This document concerns a thioesterase domain-containing protein from Hyphomicrobiales (the sequence may be one domain of it) and a nanobody meant to bind it.

Target sequence: MSTHSFPVRIYYEDTDFSGYVYHAAYLKFFERGRTEFLRDLGIHHFKLIEDGVAFAVRKMEIDFLGAAKIDDLLTVETKVAEATPVRLVLDQTIMREETVLTKARVLVVAIKTSGGPVRLPAGLRALLQGES

Starting nanobody sequence: QVQLVESGGGLVQAGGSLRLSCAASGLTVSDYTMGWFRQAPGKEREFVAAIFRGGATNYADSVKGRFTISRDNSKNTQYLQMNSLKPEDTAVYYCAATKKDFTIEAEEYDYWGQGTQVTVSS

Modelled complex:
């Protein structure tokens, strides 16, 4: 399975009083990484919502291993760990050059915008697993 | 009324190429998942290729690397470029369409063409 990379520049707004990136900001960087990963596969959140479907994060596990600061250029890496009819598990890593700063395991599910779960179609699972 | 009309089938020697076309009316191809299916005599209809609404594509393992699906929105037409054809590719090829995205299951497709014959001789 291929690893997707997305660059993120750290701005003043991402930092807190310590001068380092505040923990919650990394969640936004991971989300951007996931969105662009899907976009490169031809999977667009906007088009899914037109069909009444959205992705929702059910669970995240995050390890904060090192700090980032203003003007750092980070890379969000995303790869598929698991794609079944009921769940999508993504492994994400935020790096500064070769140094891992933050790791996440993200459990994603598909839901109807009207409420309730929906299964991942076979064609979607194939794209996510690199079998297109 | 939705109509899908296949063309470009015929007889070709093994190793040769064909390009199938599916002209659509009554729907806009960019708003639909468009697919190709095939059926050989005595066999079940099988998935060949799909182009999803966002432009992502999927192929059956038996054709991956040899076939390419595409669409031309200005002509409201989808295409199947078939290269390195084998006798095993001999079948009636059907164009199909559905609003349901990311599907490769025939029973999920709402609109079907009448089919075009492809015959690959050895």
């Amino acid at each position: 399975m291929s690893t997707h990379s997305f660059p993120v520049r750290i701005y003043y707004e991402d930092t807190d009083f310590s001068g380092y990136v505040y923990h919650a900001a990394y969640l936004k960087f991971f989300e951007r990484g996931r969105t662009e990963f899907l976009r490169d596969l031809g999977i667009h959140h906007f088009k899914l919502i037109e069909d009444g479907v959205a992705f929702a994060v059910r669970k995240m596990e995050i390890d904060f291993l090192g700090a980032a600061k203003i003007d750092d250029l980070l890379t969000v890496e995303t790869k598929v760990a698991e794609a079944t009819p009921v769940r999508l598990v993504l492994d994400q890593t935020i790096m500064r050059e070769e140094t891992v700063l933050t790791k996440a395991r993200v459990l994603v599910v598909a839901i109807k915008t009207s409420g309730g779960p929906v299964r991942l179609p076979a064609g979607l699972r194939a794209l996510l697993q690199g079998e297109s | 009324q939705v109509q899908l009309v296949e063309s470009g089938g015929g007889l070709v020697q093994a190793g040769g190429s064909l390009r199938l076309s599916c002209a659509a009316s009554g729907l806009t191809v960019s708003d639909y998942t468009m697919g190709w299916f095939r059926q050989a005599p005595g066999k079940e209809r099988e998935f060949v290729a799909a182009i999803f609404r966002g432009g992502a594509t999927n192929y059956a393992d038996s054709v991956k690397g040899r076939f390419t699906i595409s669409r031309d929105n200005s002509k409201n037409t989808q295409y199947l470029q078939m290269n390195s054809l084998k006798p095993e590719d001999t079948a009636v090829y059907y164009c199909a369409a559905t609003k349901k995205d990311f599907t490769i299951e025939a029973e999920e497709y709402d609109y079907w063409g009448q089919g075009t014959q492809v015959t690959v001789s050895s």

The structures and binding effects described here are all computed from models, and no experiment has tested them.

## Trial 1: glycine 54 to lysine

True or false: swapping glycine 54 to lysine, in the binder's second binding loop (CDR2), strengthens predicted binding to the target.

False; predicted binding gets weaker, and the starting design remains the running best. Residues are counted straight along each chain. Gly54 only grazes the target's Gly42 and Lys47, and the model finds no reliable placement for the lysine that replaces it. One likely reason is charge: a positive side chain is a poor neighbor for the target's own Lys47.

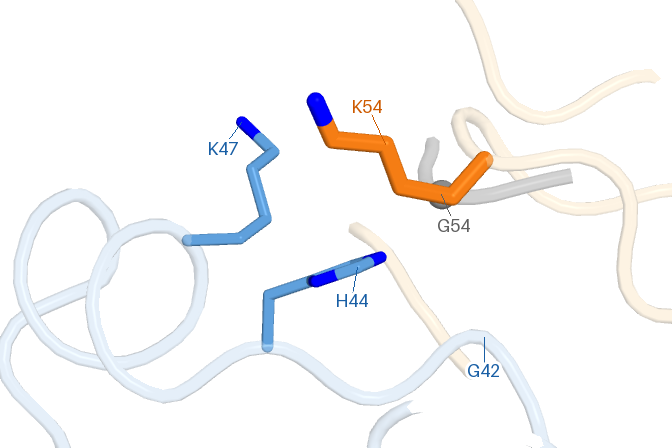
Glycine 54 to lysine, with the old side chain in gray, the new one in orange and the target's Gly42, His44 and Lys47 in blue. Throughout, dashed lines are the polar contacts of just the one model drawn; some don't hold up in repeat predictions, and the text doesn't count them.

## Trial 2: phenylalanine 102 to serine

Could you be kind and say whether, after phenylalanine 102 in the third binding loop (CDR3) becomes serine, the binder is expected to attach to the target better than before?

No, it is predicted to attach less well, and the swap is dropped. Phe102 rests against the target's Ile43, Leu48, Pro121, Leu124 and Leu127, while its backbone hydrogen-bonds with the backbone of Gly123. The serine has no dependable modeled position. Presumably a small, polar side chain cannot replace a large aromatic one among such greasy neighbors.

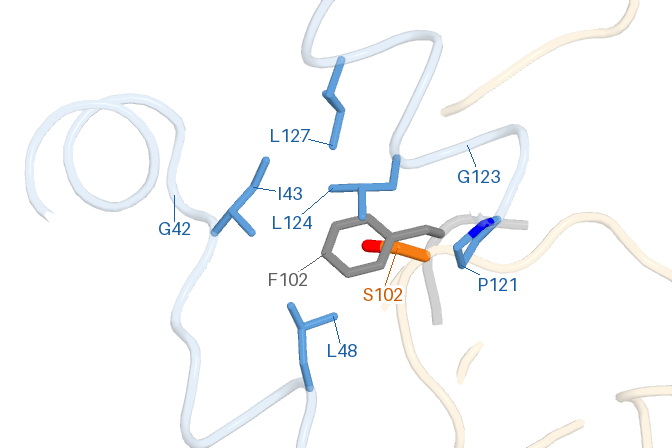
Phenylalanine 102 to serine, shown with the target's Gly42, Ile43, Leu48, Pro121, Gly123, Leu124 and Leu127.

## Trial 3: glycine 54 to alanine

Does the variant with glycine 54 swapped to alanine bind the target more tightly, by prediction, than the running best does?

No, about as tightly, so the running best stays as it was. Gly54 has only slight contact with the target's Gly42 and Lys47; Ala54 sits more firmly against Lys47. The added methyl group is small, which may be why it fits without changing the predicted binding much.

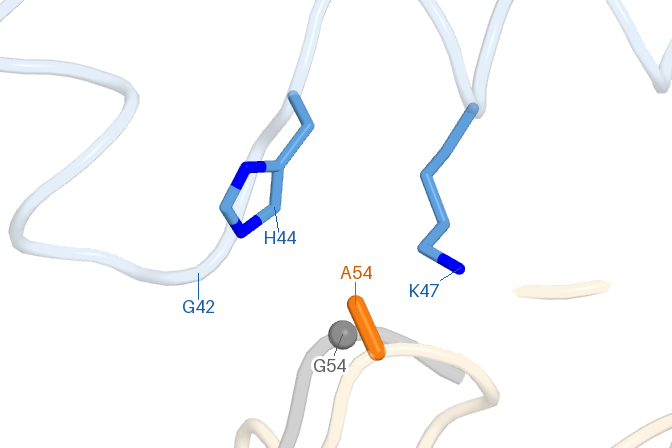
Glycine 54 to alanine, shown with the target's Gly42, His44 and Lys47.

## Trial 4: glycine 54 to asparagine

Gain, loss or no change in predicted binding from swapping glycine 54 to asparagine?

Loss, and glycine stays. The light touch on the target's Gly42 and Lys47 gives way to a side chain the model cannot place with confidence. Asparagine carries no charge, so repulsion from Lys47 cannot explain this result. Its greater size and polarity, compared with alanine, may matter instead.

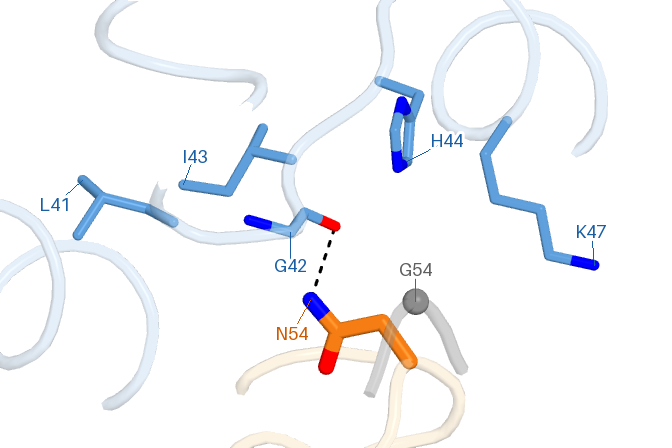
Glycine 54 to asparagine, shown with the target's Leu41, Gly42, Ile43, His44 and Lys47.

## Trial 5: tyrosine 59 to histidine

True or false: swapping tyrosine 59 to histidine, near the end of CDR2, strengthens predicted binding to the target.

True, predicted binding improves, and His59 is carried forward in the new running best. Tyr59 lies against the target's Ser132. With histidine, residue 59 instead forms a hydrogen bond with Ser132, backbone to backbone. That bond may account for the gain, but it does not come from the histidine ring, and the contacts do not show why histidine favors it.

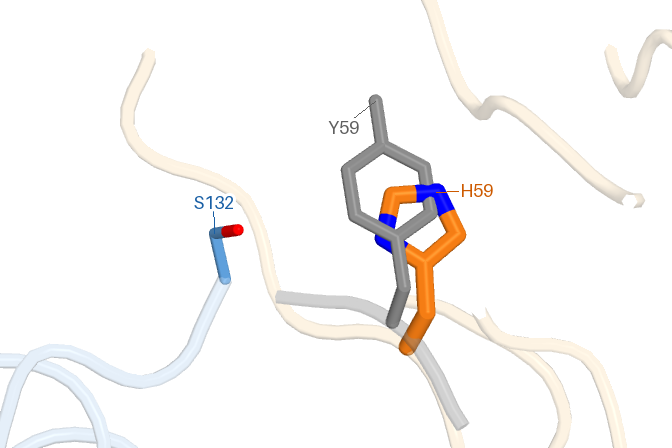
Tyrosine 59 to histidine, shown with the target's Ser132.

## Trial 6: asparagine 58 to proline

Could you be kind and say whether, after asparagine 58 in CDR2 becomes proline, the binder is expected to attach to the target better than the running best?

No, it is predicted to attach less well, and Asn58 stays. Asn58 lightly touches the target's Ala126, Glu131 and Ser132, whereas Pro58 keeps no lasting contact. The neighboring His59 also loses its backbone hydrogen bond with Ser132. Proline is unusually rigid, so it may disturb the loop around it.

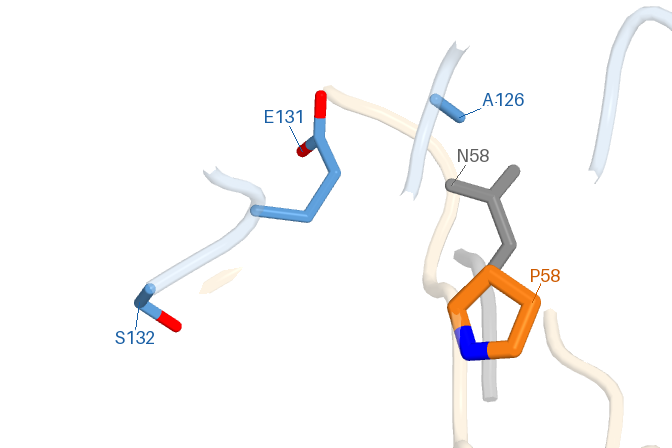
Asparagine 58 to proline, shown with the target's Ala126, Glu131 and Ser132.

## Trial 7: phenylalanine 102 to glutamine

Does the variant with phenylalanine 102 swapped to glutamine bind the target more tightly, by prediction, than the running best does?

No, far less tightly, and phenylalanine is kept. In the running best, Phe102 nestles against the target's Ile43, Pro121, Leu124 and Leu127 and pairs with Gly123 through its backbone. Glutamine gets no trustworthy placement. It is much larger than serine but still polar, so filling space is probably not enough here.

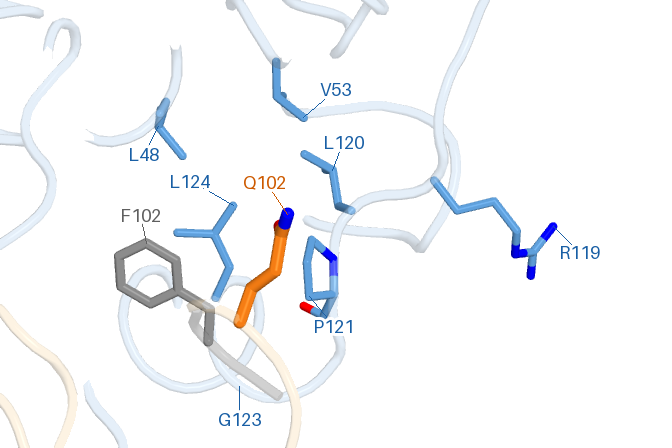
Phenylalanine 102 to glutamine, with the variant laid onto the earlier design's pose, shown with the target's Leu48, Val53, Arg119, Leu120, Pro121, Gly123 and Leu124.

## Trial 8: alanine 56 to serine, with aspartate 101 to serine

Gain, loss or no change in predicted binding from swapping alanine 56 in CDR2 and aspartate 101 in CDR3, both to serine?

A large loss, and neither swap is kept. Ala56 sits against the target's Leu127, and Asp101 makes slight contact with Asp51 and Pro121. Neither new serine is placed with confidence. A polar group facing Leu127 may be unwelcome, but the swaps came together, so the loss cannot be assigned to either one.

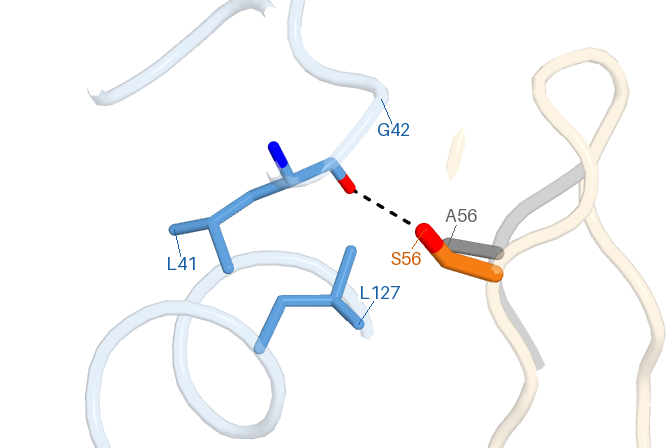
Alanine 56 to serine, shown with the target's Leu41, Gly42 and Leu127.

## Trial 9: threonine 57 to proline

True or false: swapping threonine 57 to proline, in CDR2, strengthens predicted binding to the target.

False; predicted binding gets weaker, and Thr57 stays. Threonine lightly touches the target's Leu127, Glu131 and Ser132; proline keeps the faint contacts with Leu127 and Ser132 but not the one with Glu131. So small a change hardly explains the result. Proline's rigidity may strain the loop, though the contacts do not show it.

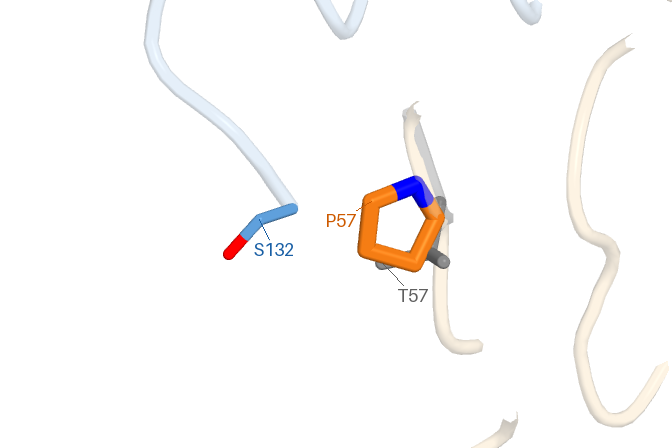
Threonine 57 to proline, shown with the target's Ser132.

## Trial 10: phenylalanine 102 to isoleucine, with isoleucine 104 to leucine

Could you be kind and say whether, after phenylalanine 102 becomes isoleucine and isoleucine 104 becomes leucine, both in CDR3, the binder is expected to attach to the target better than before?

No, it is predicted to attach far less well, and both original residues stay. Phe102 has its greasy surroundings and its backbone bond with Gly123, while Ile104 rests on the target's Ala122. Neither replacement has a confident position. Isoleucine is greasy but smaller than phenylalanine and not aromatic, which may matter, yet the paired swap at 104 leaves the cause open.

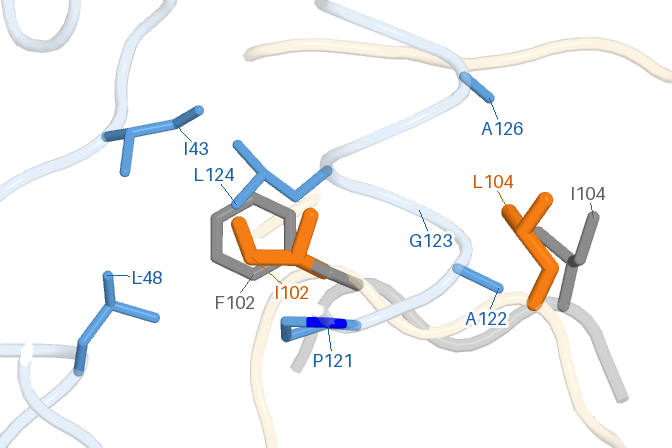
Phenylalanine 102 to isoleucine and isoleucine 104 to leucine, shown with the target's Ile43, Leu48, Pro121, Ala122, Gly123, Leu124 and Ala126.

## Trial 11: threonine 103 to isoleucine

Does the variant with threonine 103 in CDR3 swapped to isoleucine bind the target more tightly, by prediction, than the running best does?

Yes, more tightly, and Ile103 joins His59 in the running best. Thr103 has no lasting contact with the target; Ile103 grazes Pro121, and the neighboring Phe102 now also lies against Gly123. A greasier side chain beside Pro121 plausibly helps, though the new contact is slight.

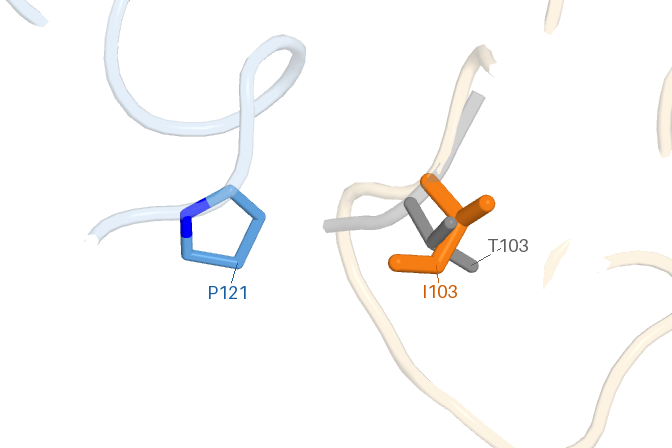
Threonine 103 to isoleucine, shown with the target's Pro121.

## Trial 12: glycine 54 to alanine, with asparagine 58 to leucine

Gain, loss or no change in predicted binding from swapping glycine 54 to alanine and asparagine 58 to leucine?

Gain, and both swaps are carried forward with His59 and Ile103. Ala54 rests on the target's Lys47, where glycine had no steady contact. Leu58 sits firmly against Ala126, Glu131 and Ser132, which asparagine only brushed. The binder's Phe52 loses its contact with Gly123. Leucine's larger greasy surface may help, but this trial alone cannot divide the credit.

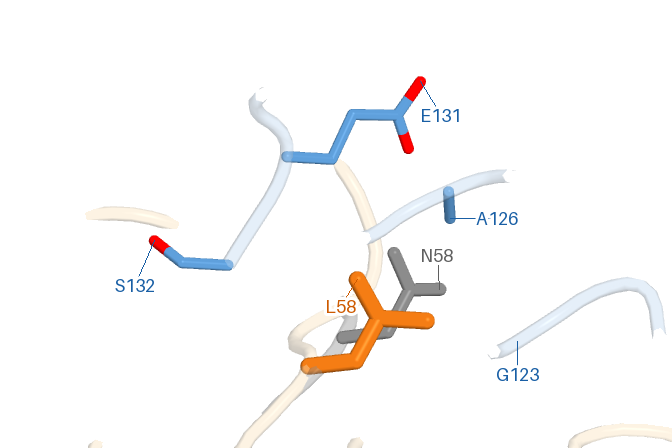
Asparagine 58 to leucine, shown with the target's Gly123, Ala126, Glu131 and Ser132.

## Trial 13: arginine 53 to serine, with leucine 58 to threonine

True or false: swapping arginine 53 to serine and leucine 58 to threonine, both in CDR2, strengthens predicted binding to the target.

False; predicted binding gets weaker, and both swaps are dropped. Arg53 gives up its salt bridge with the target's Asp51, and Ser53 only grazes Lys47. Thr58 touches Ala126, Glu131 and Ser132 more lightly than leucine, and His59 loses its backbone bond with Ser132. New contacts from Phe52 to Gly123, Phe102 to Leu48 and the backbone of Asp101 to Asp51 evidently do not compensate. Losing an opposite-charge pair probably hurts, but the shares remain unknown.

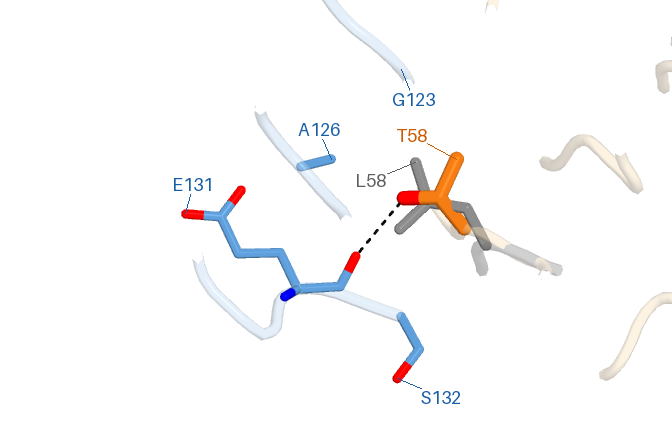
Leucine 58 to threonine, shown with the target's Gly123, Ala126, Glu131 and Ser132.

## Trial 14: alanine 56 to phenylalanine

Could you be kind and say whether, after alanine 56 becomes phenylalanine, the binder is expected to attach to the target better than the running best?

No, it is predicted to attach far less well, and Ala56 stays. Alanine meets only the target's Leu127, whereas phenylalanine also presses on Asp40, Leu41 and Gly42. More contact does not bring better predicted binding here. Perhaps the large ring is too bulky for this spot.

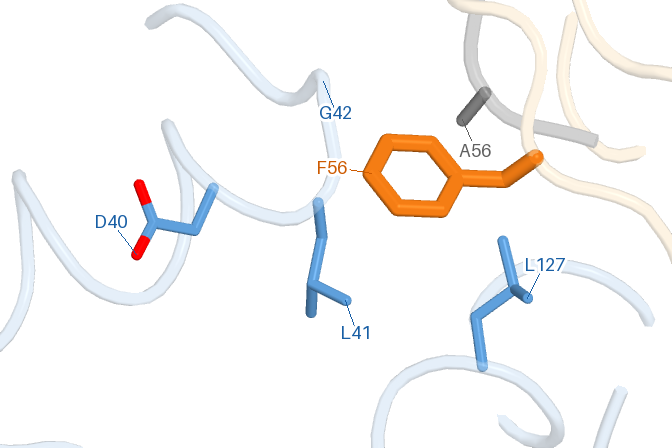
Alanine 56 to phenylalanine, shown with the target's Asp40, Leu41, Gly42 and Leu127.

## Trial 15: threonine 57 to isoleucine, with phenylalanine 102 to glutamate

Does the variant with threonine 57 swapped to isoleucine and phenylalanine 102 to glutamate bind the target more tightly, by prediction, than the running best does?

No, far less tightly, and both original residues stay. Thr57 has faint contact with the target's Leu127 and Ser132; Phe102 lies among Ile43, Pro121, Gly123, Leu124 and Leu127. Neither replacement is placed reliably. A charged glutamate is an unlikely match for that greasy patch, though the swap at 57 may contribute too.

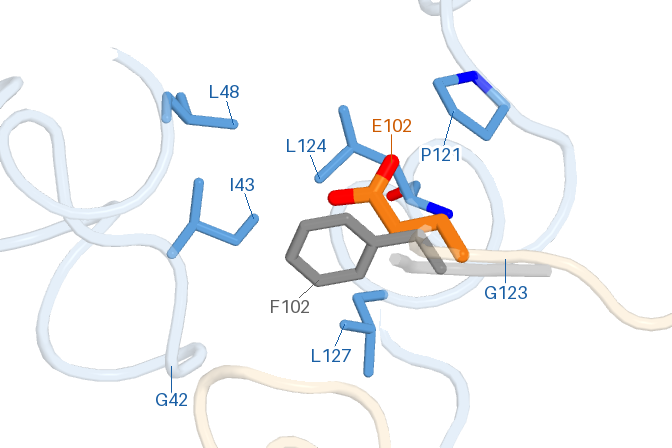
Phenylalanine 102 to glutamate, with the variant laid onto the earlier design's pose, shown with the target's Gly42, Ile43, Leu48, Pro121, Gly123, Leu124 and Leu127.

## Trial 16: leucine 58 to glycine

Gain, loss or no change in predicted binding from swapping leucine 58 to glycine?

Loss, and leucine stays. Leu58 is settled against the target's Ala126, Glu131 and Ser132, while Gly58 merely grazes Ser132. Phe52 regains contact with Gly123, but that does not rescue the prediction. With no side chain, glycine probably leaves this part of the target poorly covered.

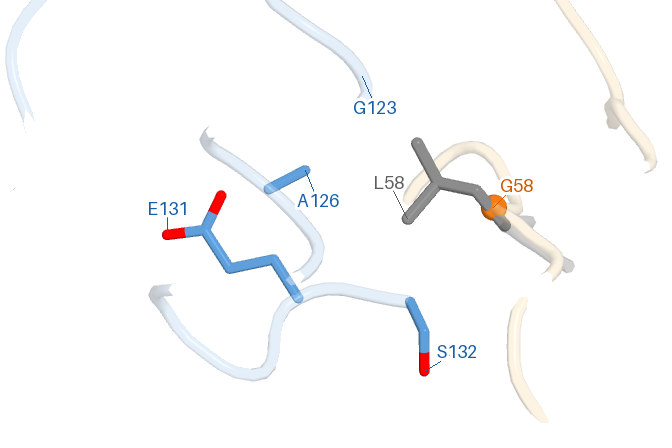
Leucine 58 to glycine, shown with the target's Gly123, Ala126, Glu131 and Ser132.

## What this target wants from a binder

The best design overall is the one from trial 12, carrying Ala54, Leu58, His59 and Ile103. It is predicted to bind far better than the start.

Final nanobody sequence: QVQLVESGGGLVQAGGSLRLSCAASGLTVSDYTMGWFRQAPGKEREFVAAIFRAGATLHADSVKGRFTISRDNSKNTQYLQMNSLKPEDTAVYYCAATKKDFIIEAEEYDYWGQGTQVTVSS

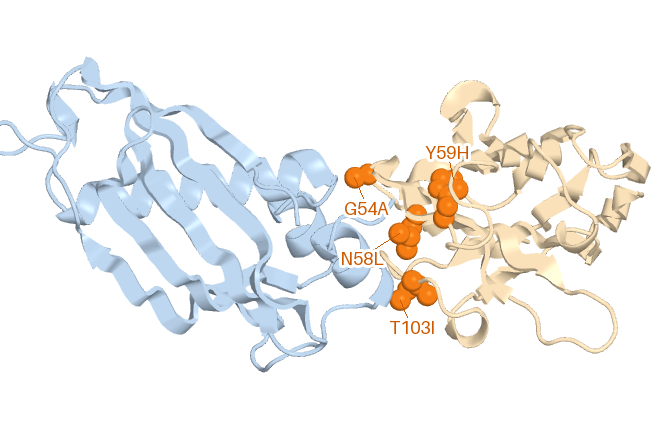
The whole final complex, with the target in pale blue, the binder in pale orange and the side chains that differ from the start as orange spheres.

The predictions favor a large aromatic residue at position 102, set among the target's Ile43, Pro121, Leu124 and Leu127. Serine and glutamine each fail there alone; isoleucine and glutamate fail too, but alongside other swaps.

Position 58 favors a greasy side chain that covers Ala126, Glu131 and Ser132. Leucine arrived together with Ala54, but alanine at 54 had made little difference earlier, and replacing leucine with glycine alone costs predicted binding. Proline also does poorly at 58, as it does at 57.

Small residues suit positions 54 and 56. At 54, glycine and alanine rank alike when compared directly, while lysine and asparagine do worse. At 56, alanine beats phenylalanine clearly; serine was tried only with a second swap, so its own effect is unknown.

Histidine is preferred to tyrosine at 59, where the backbone bonds with Ser132, and isoleucine to threonine at 103, beside Pro121. Arginine at 53 is worth keeping for its salt bridge with Asp51, and isoleucine at 104 for its contact with Ala122, though neither was tested alone.

What to avoid, on these predictions, is polar or charged groups in the greasy patch, bulk at 56 and proline in the stretch from 57 to 58.